Shaping a nanobody against TusB

The site poses a problem of mixed chemistry. Its helices expose greasy and aromatic side chains next to charged ones, and a neighbouring strand and loop add polar amides. A binder has to cover the nonpolar surface without stranding the polar groups around it. The target is the sulfurtransferase complex subunit TusB from a Candidatus Bathyarchaeota archaeon, and the binder is a 114-residue nanobody. All structures and effects on binding here are computed, not measured.

Target sequence: MKLIVLNTHDKDILEKTMNSKADLLLMQDAVLFCNNGRKDAPEFGDRKVYALKVDMEKRGLSNRMVDGIELIDYDGMVDLLFSEYTVVNL

Starting nanobody: DVQLQESGGGLVQAGGSLRLSCAASGSVLSFFVLGWWRQAPGKEREFVARIIIGVSTKLADSVKGRFTISIDSAENTLALQMNRLKPEDTAVYYCFAYQNGKYWGQGTQVTVSS

Predicted starting complex, target first:
């Protein structure tokens, strides 16, 4: 299993992930992809998508999140990073 | 490529103390997560302690009050101070780091005799 970690709100980088079908962990500015107030919000398909809760909170997104995103805290983040996932940062 | 090397393991009597160090090939302050896992014979690897740089520390419940995790900036190492050691703490202790990938050290043996 692969987990791609994204830290930037960069659509070109997100597009690169679409071919791999890897699960996603969104941190820092990448959590902006979870904003349900955008008409061009990306479609994640069948992928598991995790977002770091503190990064969502810092950006005021806690109650503006698209459906299907799993919020995790720092403990959940460490669990994912040190799980059976092969972790790739983009 | 990140290289991690543990040191400070050894044999100690119950109630004793050890200090483990983990040296990195780059600055330890450049990582996002640093920590320690351990694996006893016949058991799965278990979490011991971690630092999220600039954010927080956490210790496993089984070591709270006895172990302290810290960064030694002068030595450029991650440290684990282990006090009041018990035979149950006997394990190989692994340093780990995460930045643009996850990295493990080779491990250092800690043996606590009763």
């Amino acid at each position: 299993m692969k987990l791609i970690v994204l830290n930037t709100h960069d659509k070109d980088i997100l597009e690169k992930t679409m071919n791999s079908k890897a699960d996603l962990l969104l941190m820092q500015d990448a959590v902006l992809f979870c904003n349900n107030g955008r008409k061009d919000a990306p479609e994640f398909g069948d992928r598991k998508v995790y977002a770091l809760k503190v990064d969502m909170e810092k950006r005021g997104l806690s109650n503006r999140m698209v459906d299907g995103i799993e919020l995790i805290d720092y403990d959940g983040m460490v669990d994912l990073l040190f799980s059976e996932y092969t972790v790739v940062n983009l | 490529d990140v290289q991690l090397q543990e040191s400070g393991g050894g044999l100690v009597q119950a109630g004793g103390s050890l200090r483990l160090s983990c040296a990195a090939s780059g600055s330890v302050l450049s990582f996002f997560v640093l920590g320690w896992w351990r694996q006893a014979p016949g058991k799965e690897r278990e979490f011991v302690a971690r630092i999220i740089i600039g954010v927080s520390t956490k210790l496993a419940d089984s070591v709270k009050g006895r172990f302290t995790i810290s960064i030694d900036s002068a030595e450029n190492t991650l440290a684990l101070q282990m006090n009041r050691l018990k035979p149950e703490d006997t394990a190989v202790y692994y340093c780990f780091a995460y930045q643009n990938g996850k990295y493990w050290g080779q491990g250092t043996q800690v043996t606590v005799s009763s």

Numbering runs sequentially along each chain, not by an antibody scheme. At the start, the binder's Trp37, Phe96 and Trp104 gather around target Phe82. In CDR1, Phe32 rests on target Met27 and Met77. In CDR2, Arg50 forms a salt bridge with target Asp75, while Ile52 and Val55 lie against target Tyr74. In CDR3, Tyr98 and Lys102 meet target Leu81, and Tyr98 hydrogen-bonds to target Asn89. Each variant is made from, and compared with, the best design so far, called the incumbent. Every swap is in the binder.

Summary for Val33→Ile in CDR1: a neutral change in predicted binding. Valine only grazes target Met77 and Val78. Isoleucine extends that light touch to Leu81 but packs firmly on none of them, which may be why the extra carbon earns nothing. The starting design remains the incumbent.

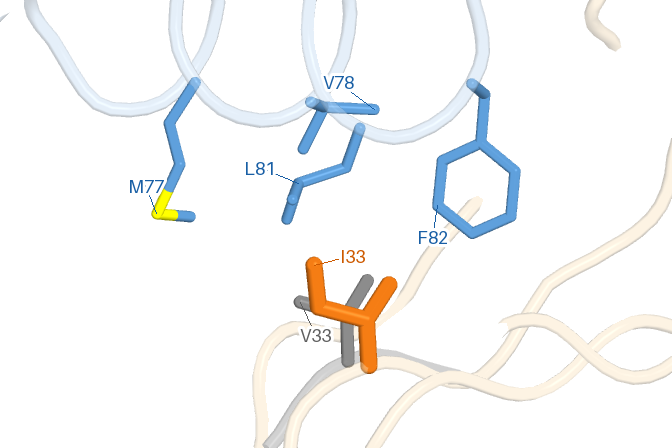
Val33→Ile beside target Met77, Val78 and Leu81, with the old side chain gray, the new one orange and target residues blue. The close-ups each come from a single predicted structure, whose polar contacts are dashed; a bond that most other predictions lack is treated as absent in the text.

Were the binder to take on Phe32→Asp and Val55→Ile, the predicted result would be a loss of binding. The pair removes the ring that covers target Met27 and Met77 and enlarges the side chain against target Tyr74. The variant has no reliable placement on the target, so neither swap can be singled out. Both are dropped.

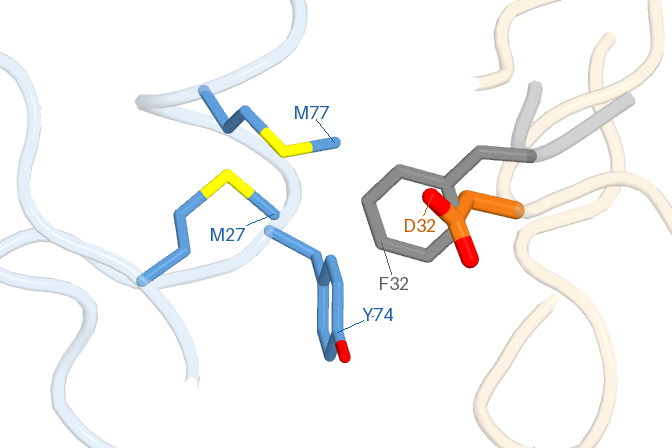
Phe32→Asp with target Met27, Tyr74 and Met77.

With Val55→Tyr and Lys58→Arg in CDR2, the binder is expected to bind about as strongly as the incumbent. Tyrosine packs on target Tyr74 as valine does, and arginine turns a glancing contact with target Asp75 into a salt bridge. Elsewhere, binder Val33 settles on target Val78 while binder Lys102 loses target Val87. The changes may offset one another, and the pair is not kept.

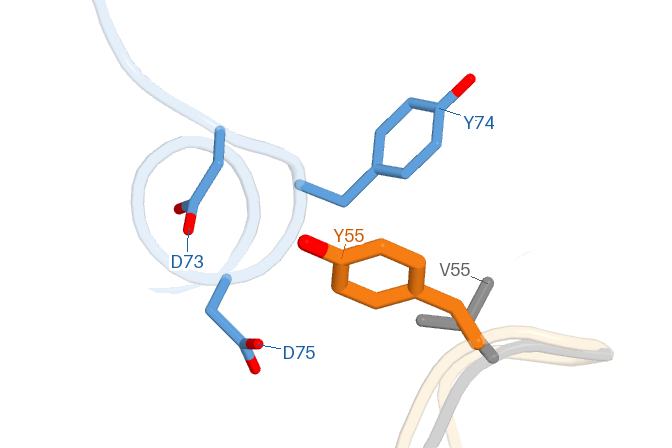
Val55→Tyr near target Asp73, Tyr74 and Asp75, with the old binder laid onto the new pose.

For Ile52→Val in CDR2, the predicted outcome is essentially no change in affinity. The shorter side chain keeps target Tyr74 but lets go of Val78, which binder Val33 picks up. Position 52 apparently need not reach Val78 itself. The incumbent stands.

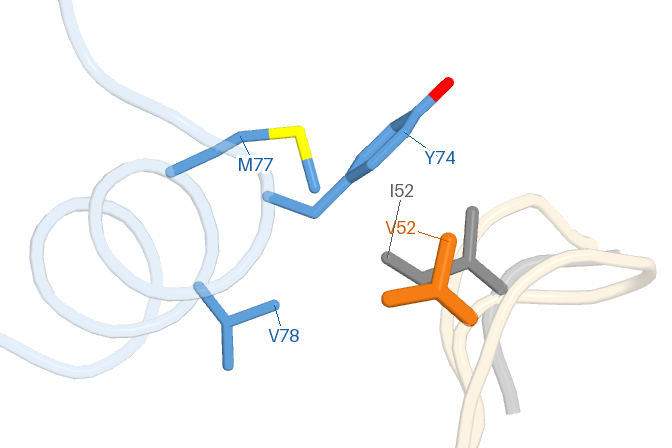
Ile52→Val with target Tyr74, Met77 and Val78.

Summary for Ile52→Asn with Asn100→Asp: a predicted improvement. Asn52 also keeps target Tyr74 and gives up Val78, while position 100 in CDR3 only brushes target Asn89 in either form. Binder Phe32 trades target Met77 for Gln28, and binder Lys102 loses target Val87. These contacts do not explain the gain or assign it to one swap. This variant becomes the incumbent.

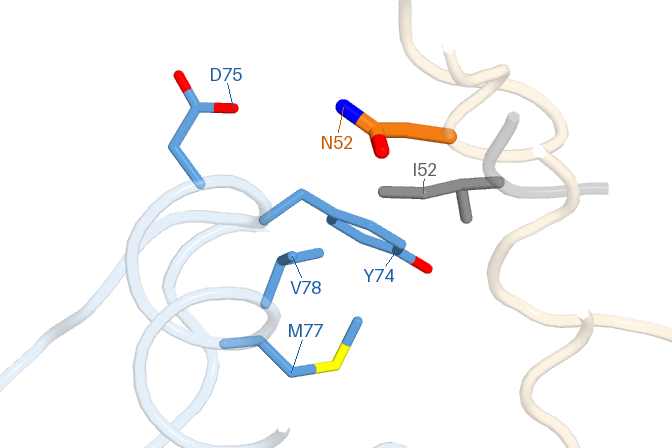
Ile52→Asn with target Tyr74, Asp75, Met77 and Val78.

Adding Phe32→Tyr and Ile53→Arg would, by the prediction, improve binding. Tyr32 keeps the ring's packing on target Met27 and Gln28 and adds hydrogen bonds to Asn7 and Gln28. In CDR2, where isoleucine hardly reaches target Tyr74, Arg53 hydrogen-bonds to it and forms a salt bridge with target Asp55, though close to the like charge of target Lys58. The backbone of binder Gln99 also bonds to target Asn89. The new polar pairings plausibly help, and both swaps are carried forward.

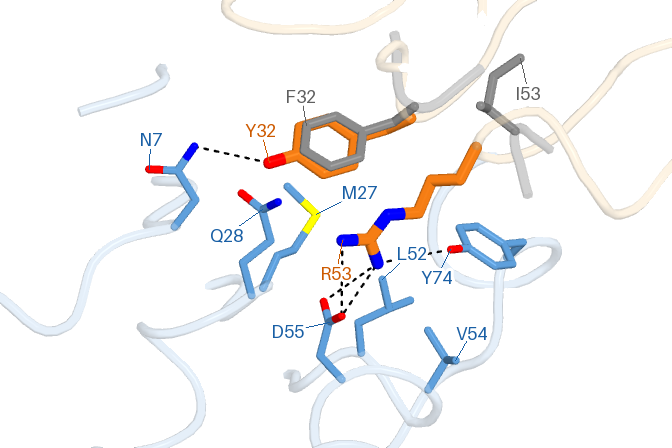
Phe32→Tyr and Ile53→Arg among target Asn7, Met27, Gln28, Asp55 and Tyr74.

The next variant, Asp100→Phe, is predicted to bind more weakly than the incumbent. The ring packs on target Asn7, and binder Tyr32 loses its hydrogen bond to that residue. Binder Tyr98 stops packing on target Asn89, as does binder Lys58 on target Asp75. Both tyrosines find new packing, but a bulky ring among these amides seems to disturb more than it adds. Asp100 stays.

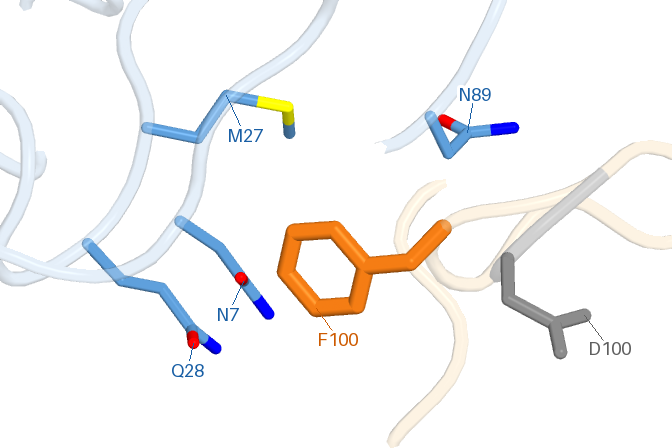
Asp100→Phe with target Asn7, Met27, Gln28 and Asn89.

For Asp100→Leu with Gly101→Phe, the predicted outcome is a large loss of affinity. Leucine only skims target Asn89, and phenylalanine finds no lasting partner. Asn89 meanwhile loses the packing of binder Tyr98 and the backbone bond from binder Gln99. Glycine allows backbone angles that other residues resist, so the loop may be bent out of shape, though either swap could be responsible. Neither is kept.

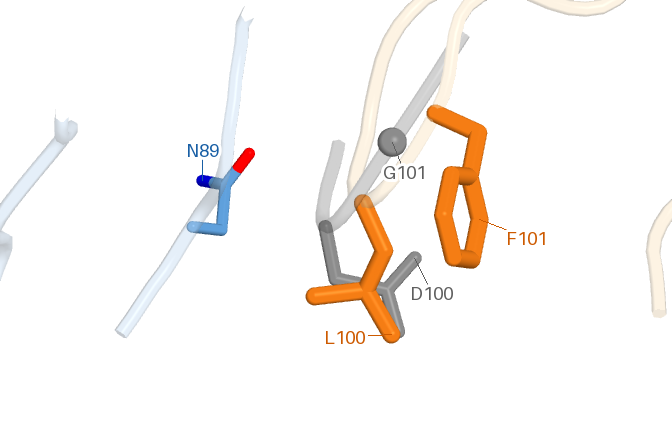
Asp100→Leu and Gly101→Phe near target Asn89.

Summary for Asn52→Leu: a large predicted setback. Leucine packs on target Tyr74 as asparagine does, but binder Tyr32 loses its bond to target Asn7 and its packing on Gln28, and binder Lys58 slips off target Asp75. Greasiness alone is an unlikely cause, since isoleucine and valine both sit here in earlier designs. Leucine's particular shape may unsettle the neighbouring side chains. Asn52 stays.

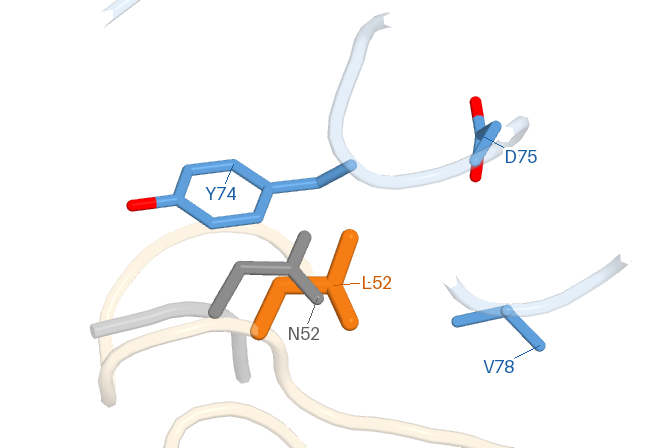
Asn52→Leu with target Tyr74, Asp75 and Val78.

Were the binder to take on Tyr32→Arg and Asn52→Arg, the expected result would be a severe loss of binding. Long cations replace both the ring that meets target Asn7, Met27 and Gln28 and the small amide on target Tyr74. No convincing complex emerges. Crowding or repulsion near binder Arg50 and Arg53 is a possible cause, and the pair is discarded.

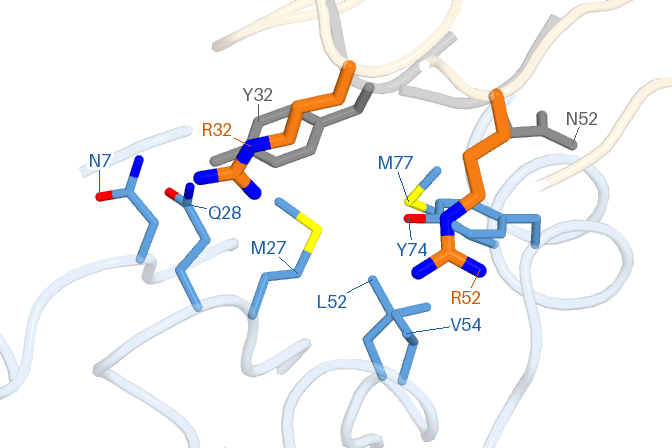
Tyr32→Arg and Asn52→Arg near target Met27, Gln28 and Tyr74, with the variant laid onto the earlier design's pose.

With Phe96→His in CDR3, the binder is modelled as binding more weakly than the incumbent. Histidine still packs on target Phe82, but the whole pose shifts. Binder Val33 moves onto Phe82, binder Trp37 reaches target Ser83 and Glu84, and binder Tyr32 loses both hydrogen bonds and its packing on target Met27. A smaller, more polar ring seems to hold this hydrophobic cluster in register less well. Phe96 stays.

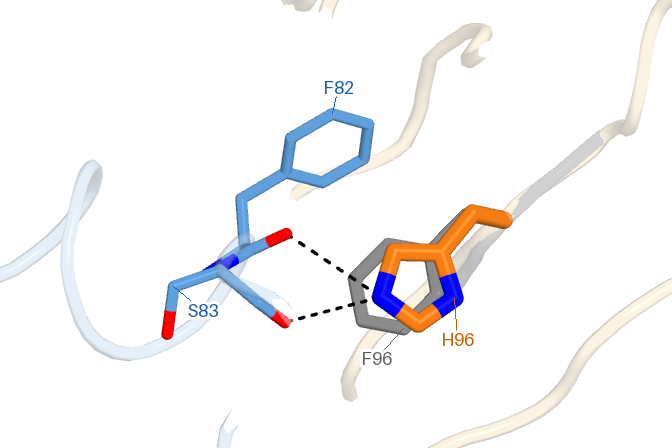
Phe96→His with target Phe82 and Ser83, the old binder laid onto the new pose.

For Tyr98→Leu with Gly101→Leu, the predicted outcome is a steep fall in affinity, with no dependable pose. Leucine could in principle cover target Leu81, but it cannot supply tyrosine's hydrogen bond to target Asn89. The loop loses its glycine at the same time, so the cause remains ambiguous. The incumbent is unchanged.

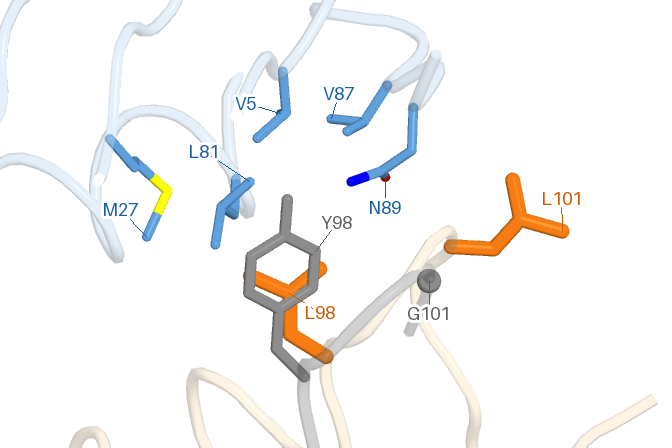
Tyr98→Leu and Gly101→Leu near target Leu81, Val87 and Asn89.

Summary for Tyr32→Phe with Tyr98→Asp: a major predicted setback, again without a settled complex. Position 32 loses its hydroxyl, and position 98 puts a short carboxylate where a ring lay against target Leu81. Earlier incumbents dock with Phe32, so suspicion falls mainly on Asp98, although it is not isolated. Both are rejected.

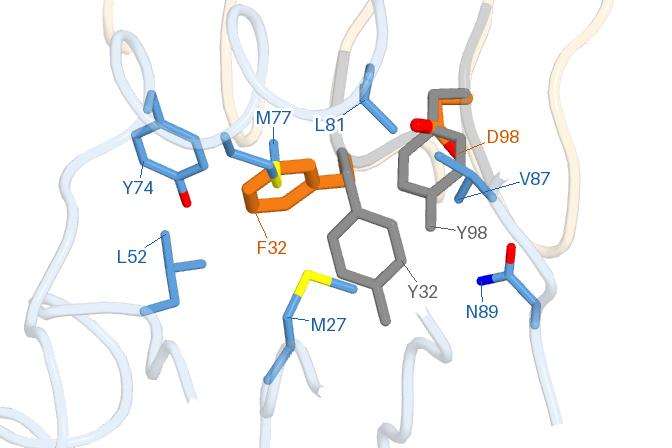
Tyr32→Phe and Tyr98→Asp near target Met27, Leu81 and Asn89, with the variant laid onto the earlier design's pose.

Taking on Asn52→Arg and Ser56→Ala would, in the model, cost a great deal of binding. Beforehand, Asn52 packs on target Tyr74 and Ser56 in CDR2 just touches it; afterwards, the binder cannot be placed with confidence. Arg52 is common to two such variants, which suggests a poor fit beside Tyr74 without proving it. Neither swap is retained.

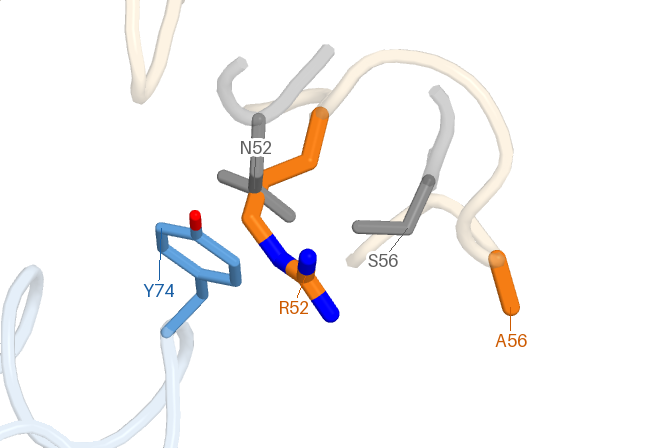
Asn52→Arg and Ser56→Ala beside target Tyr74.

The Arg53→Asn variant is predicted to bind about as strongly as the incumbent. Asparagine simply packs on target Tyr74, giving up the hydrogen bond to it and the salt bridge with target Asp55, but also escaping the like charge of target Lys58. Attraction and repulsion may roughly cancel for arginine, so its salt bridge looks dispensable. With nothing gained, Arg53 stays.

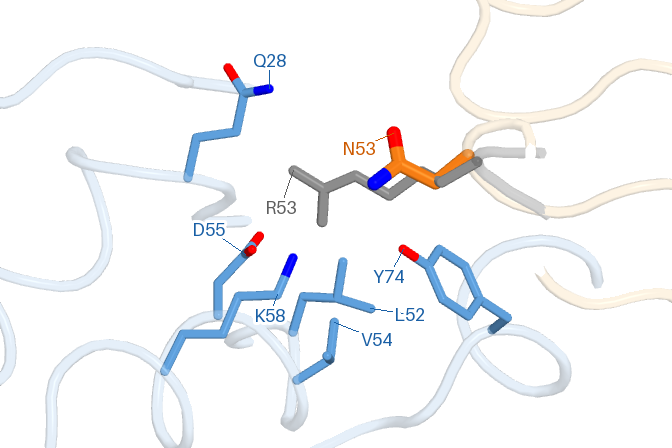
Arg53→Asn with target Asp55, Lys58 and Tyr74.

For Asn52→Trp with Tyr98→Asp, the predicted outcome is a heavy loss of affinity, and the docking is unresolved. One swap brings a very large ring to target Tyr74, and the other strips the ring from target Leu81 and Asn89. Either could be enough, and both are dropped.

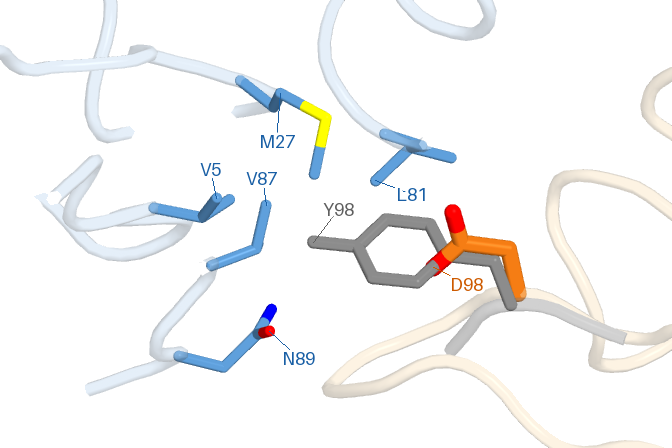
Tyr98→Asp near target Met27, Leu81 and Asn89, with the variant laid onto the earlier design's pose.

Summary for Tyr32→Asp: a large predicted improvement. Aspartate gives up tyrosine's hydrogen bonds and packing around target Asn7, Met27 and Gln28, and rests on Met77 instead. Binder Ser56 now packs on target Tyr74, and binder Lys102 regains target Val87. A smaller residue may let the other loops seat better, but the contacts hardly account for so large a gain. Asp32 loses earlier when paired with Val55→Ile in the starting design, so that partner or the different background presumably matters. This variant becomes the incumbent.

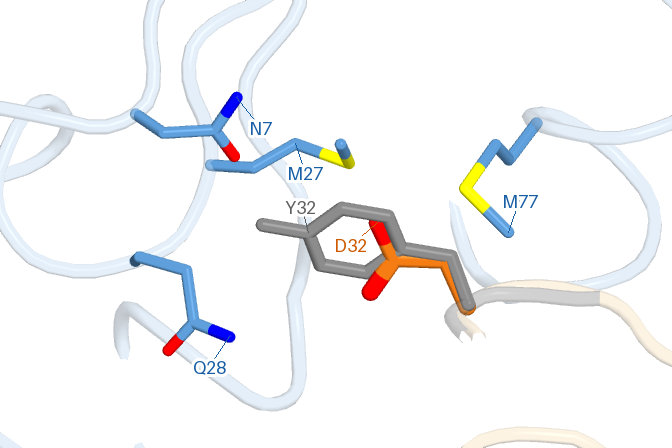
Tyr32→Asp with target Asn7, Met27, Gln28 and Met77.

Were the binder to take on Arg50→Asn and Gly101→Ser, the predicted result would be a large loss of binding. Asn50 loses the salt bridge to target Asp75 and scarcely reaches Val78, while serine, like glycine, only brushes target Asn89. Binder Arg53 gains packing on target Tyr74, and binder Lys102 loses target Val87. The broken ion pair is the obvious suspect, but every variant lacking Gly101 also fares badly. The incumbent keeps both residues.

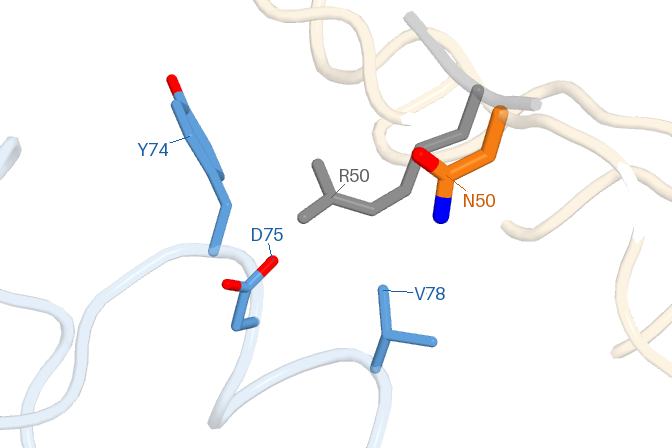
Arg50→Asn with target Tyr74, Asp75 and Val78.

With Tyr98→Lys alone, the binder is expected to bind far more weakly than the incumbent, and it adopts no trustworthy pose. Lysine has length and a hydrogen-bond donor, but it is flexible, charged and lacks a flat face for target Leu81. This single swap supports the inference that losing Tyr98 contributes to the earlier paired losses. Tyr98 stays.

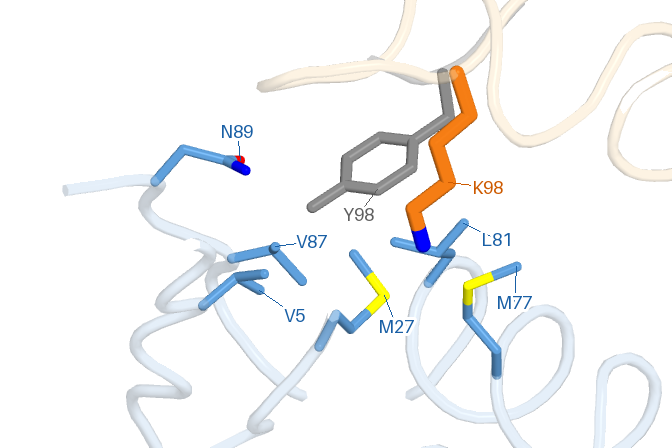
Tyr98→Lys near target Leu81, Val87 and Asn89, with the variant laid onto the earlier design's pose.

The best design overall carries Phe32→Asp, Ile52→Asn, Ile53→Arg and Asn100→Asp. It is predicted to bind far better than the start, with a confidently modelled interface.

Final nanobody: DVQLQESGGGLVQAGGSLRLSCAASGSVLSFDVLGWWRQAPGKEREFVARINRGVSTKLADSVKGRFTISIDSAENTLALQMNRLKPEDTAVYYCFAYQDGKYWGQGTQVTVSS

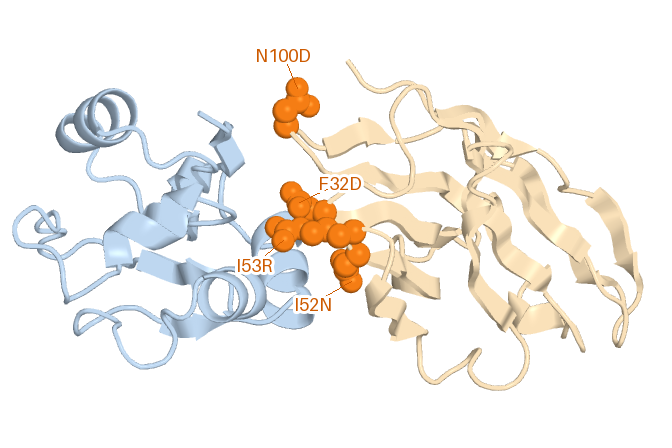
The whole final complex, target pale blue and binder pale orange, with side chains that differ from the start as orange spheres.

The predictions favor a binder that surrounds target Phe82 with hydrophobic aromatics, here Trp37, Phe96 and Trp104, of which only Phe96 is tested. They favor tyrosine at binder position 98, covering target Leu81 and bonding to Asn89, with binder Gln99 and Lys102 securing the same edge. Target Asp75 is met by binder Arg50 and Lys58, and the long arginine also covers target Val78. Against target Tyr74, they favor a compact residue at binder position 52, with asparagine in the best design, while position 53 accepts arginine or asparagine. At binder position 32, beside target Met77, aspartate does better than tyrosine in this background, despite making fewer hydrogen bonds.

The predictions argue against replacing binder Tyr98, placing histidine at 96 or leucine at 52, and putting bulky hydrophobes at 100. On the weaker evidence of paired swaps, they also argue against arginine or tryptophan at 52 and against giving up Arg50 or Gly101.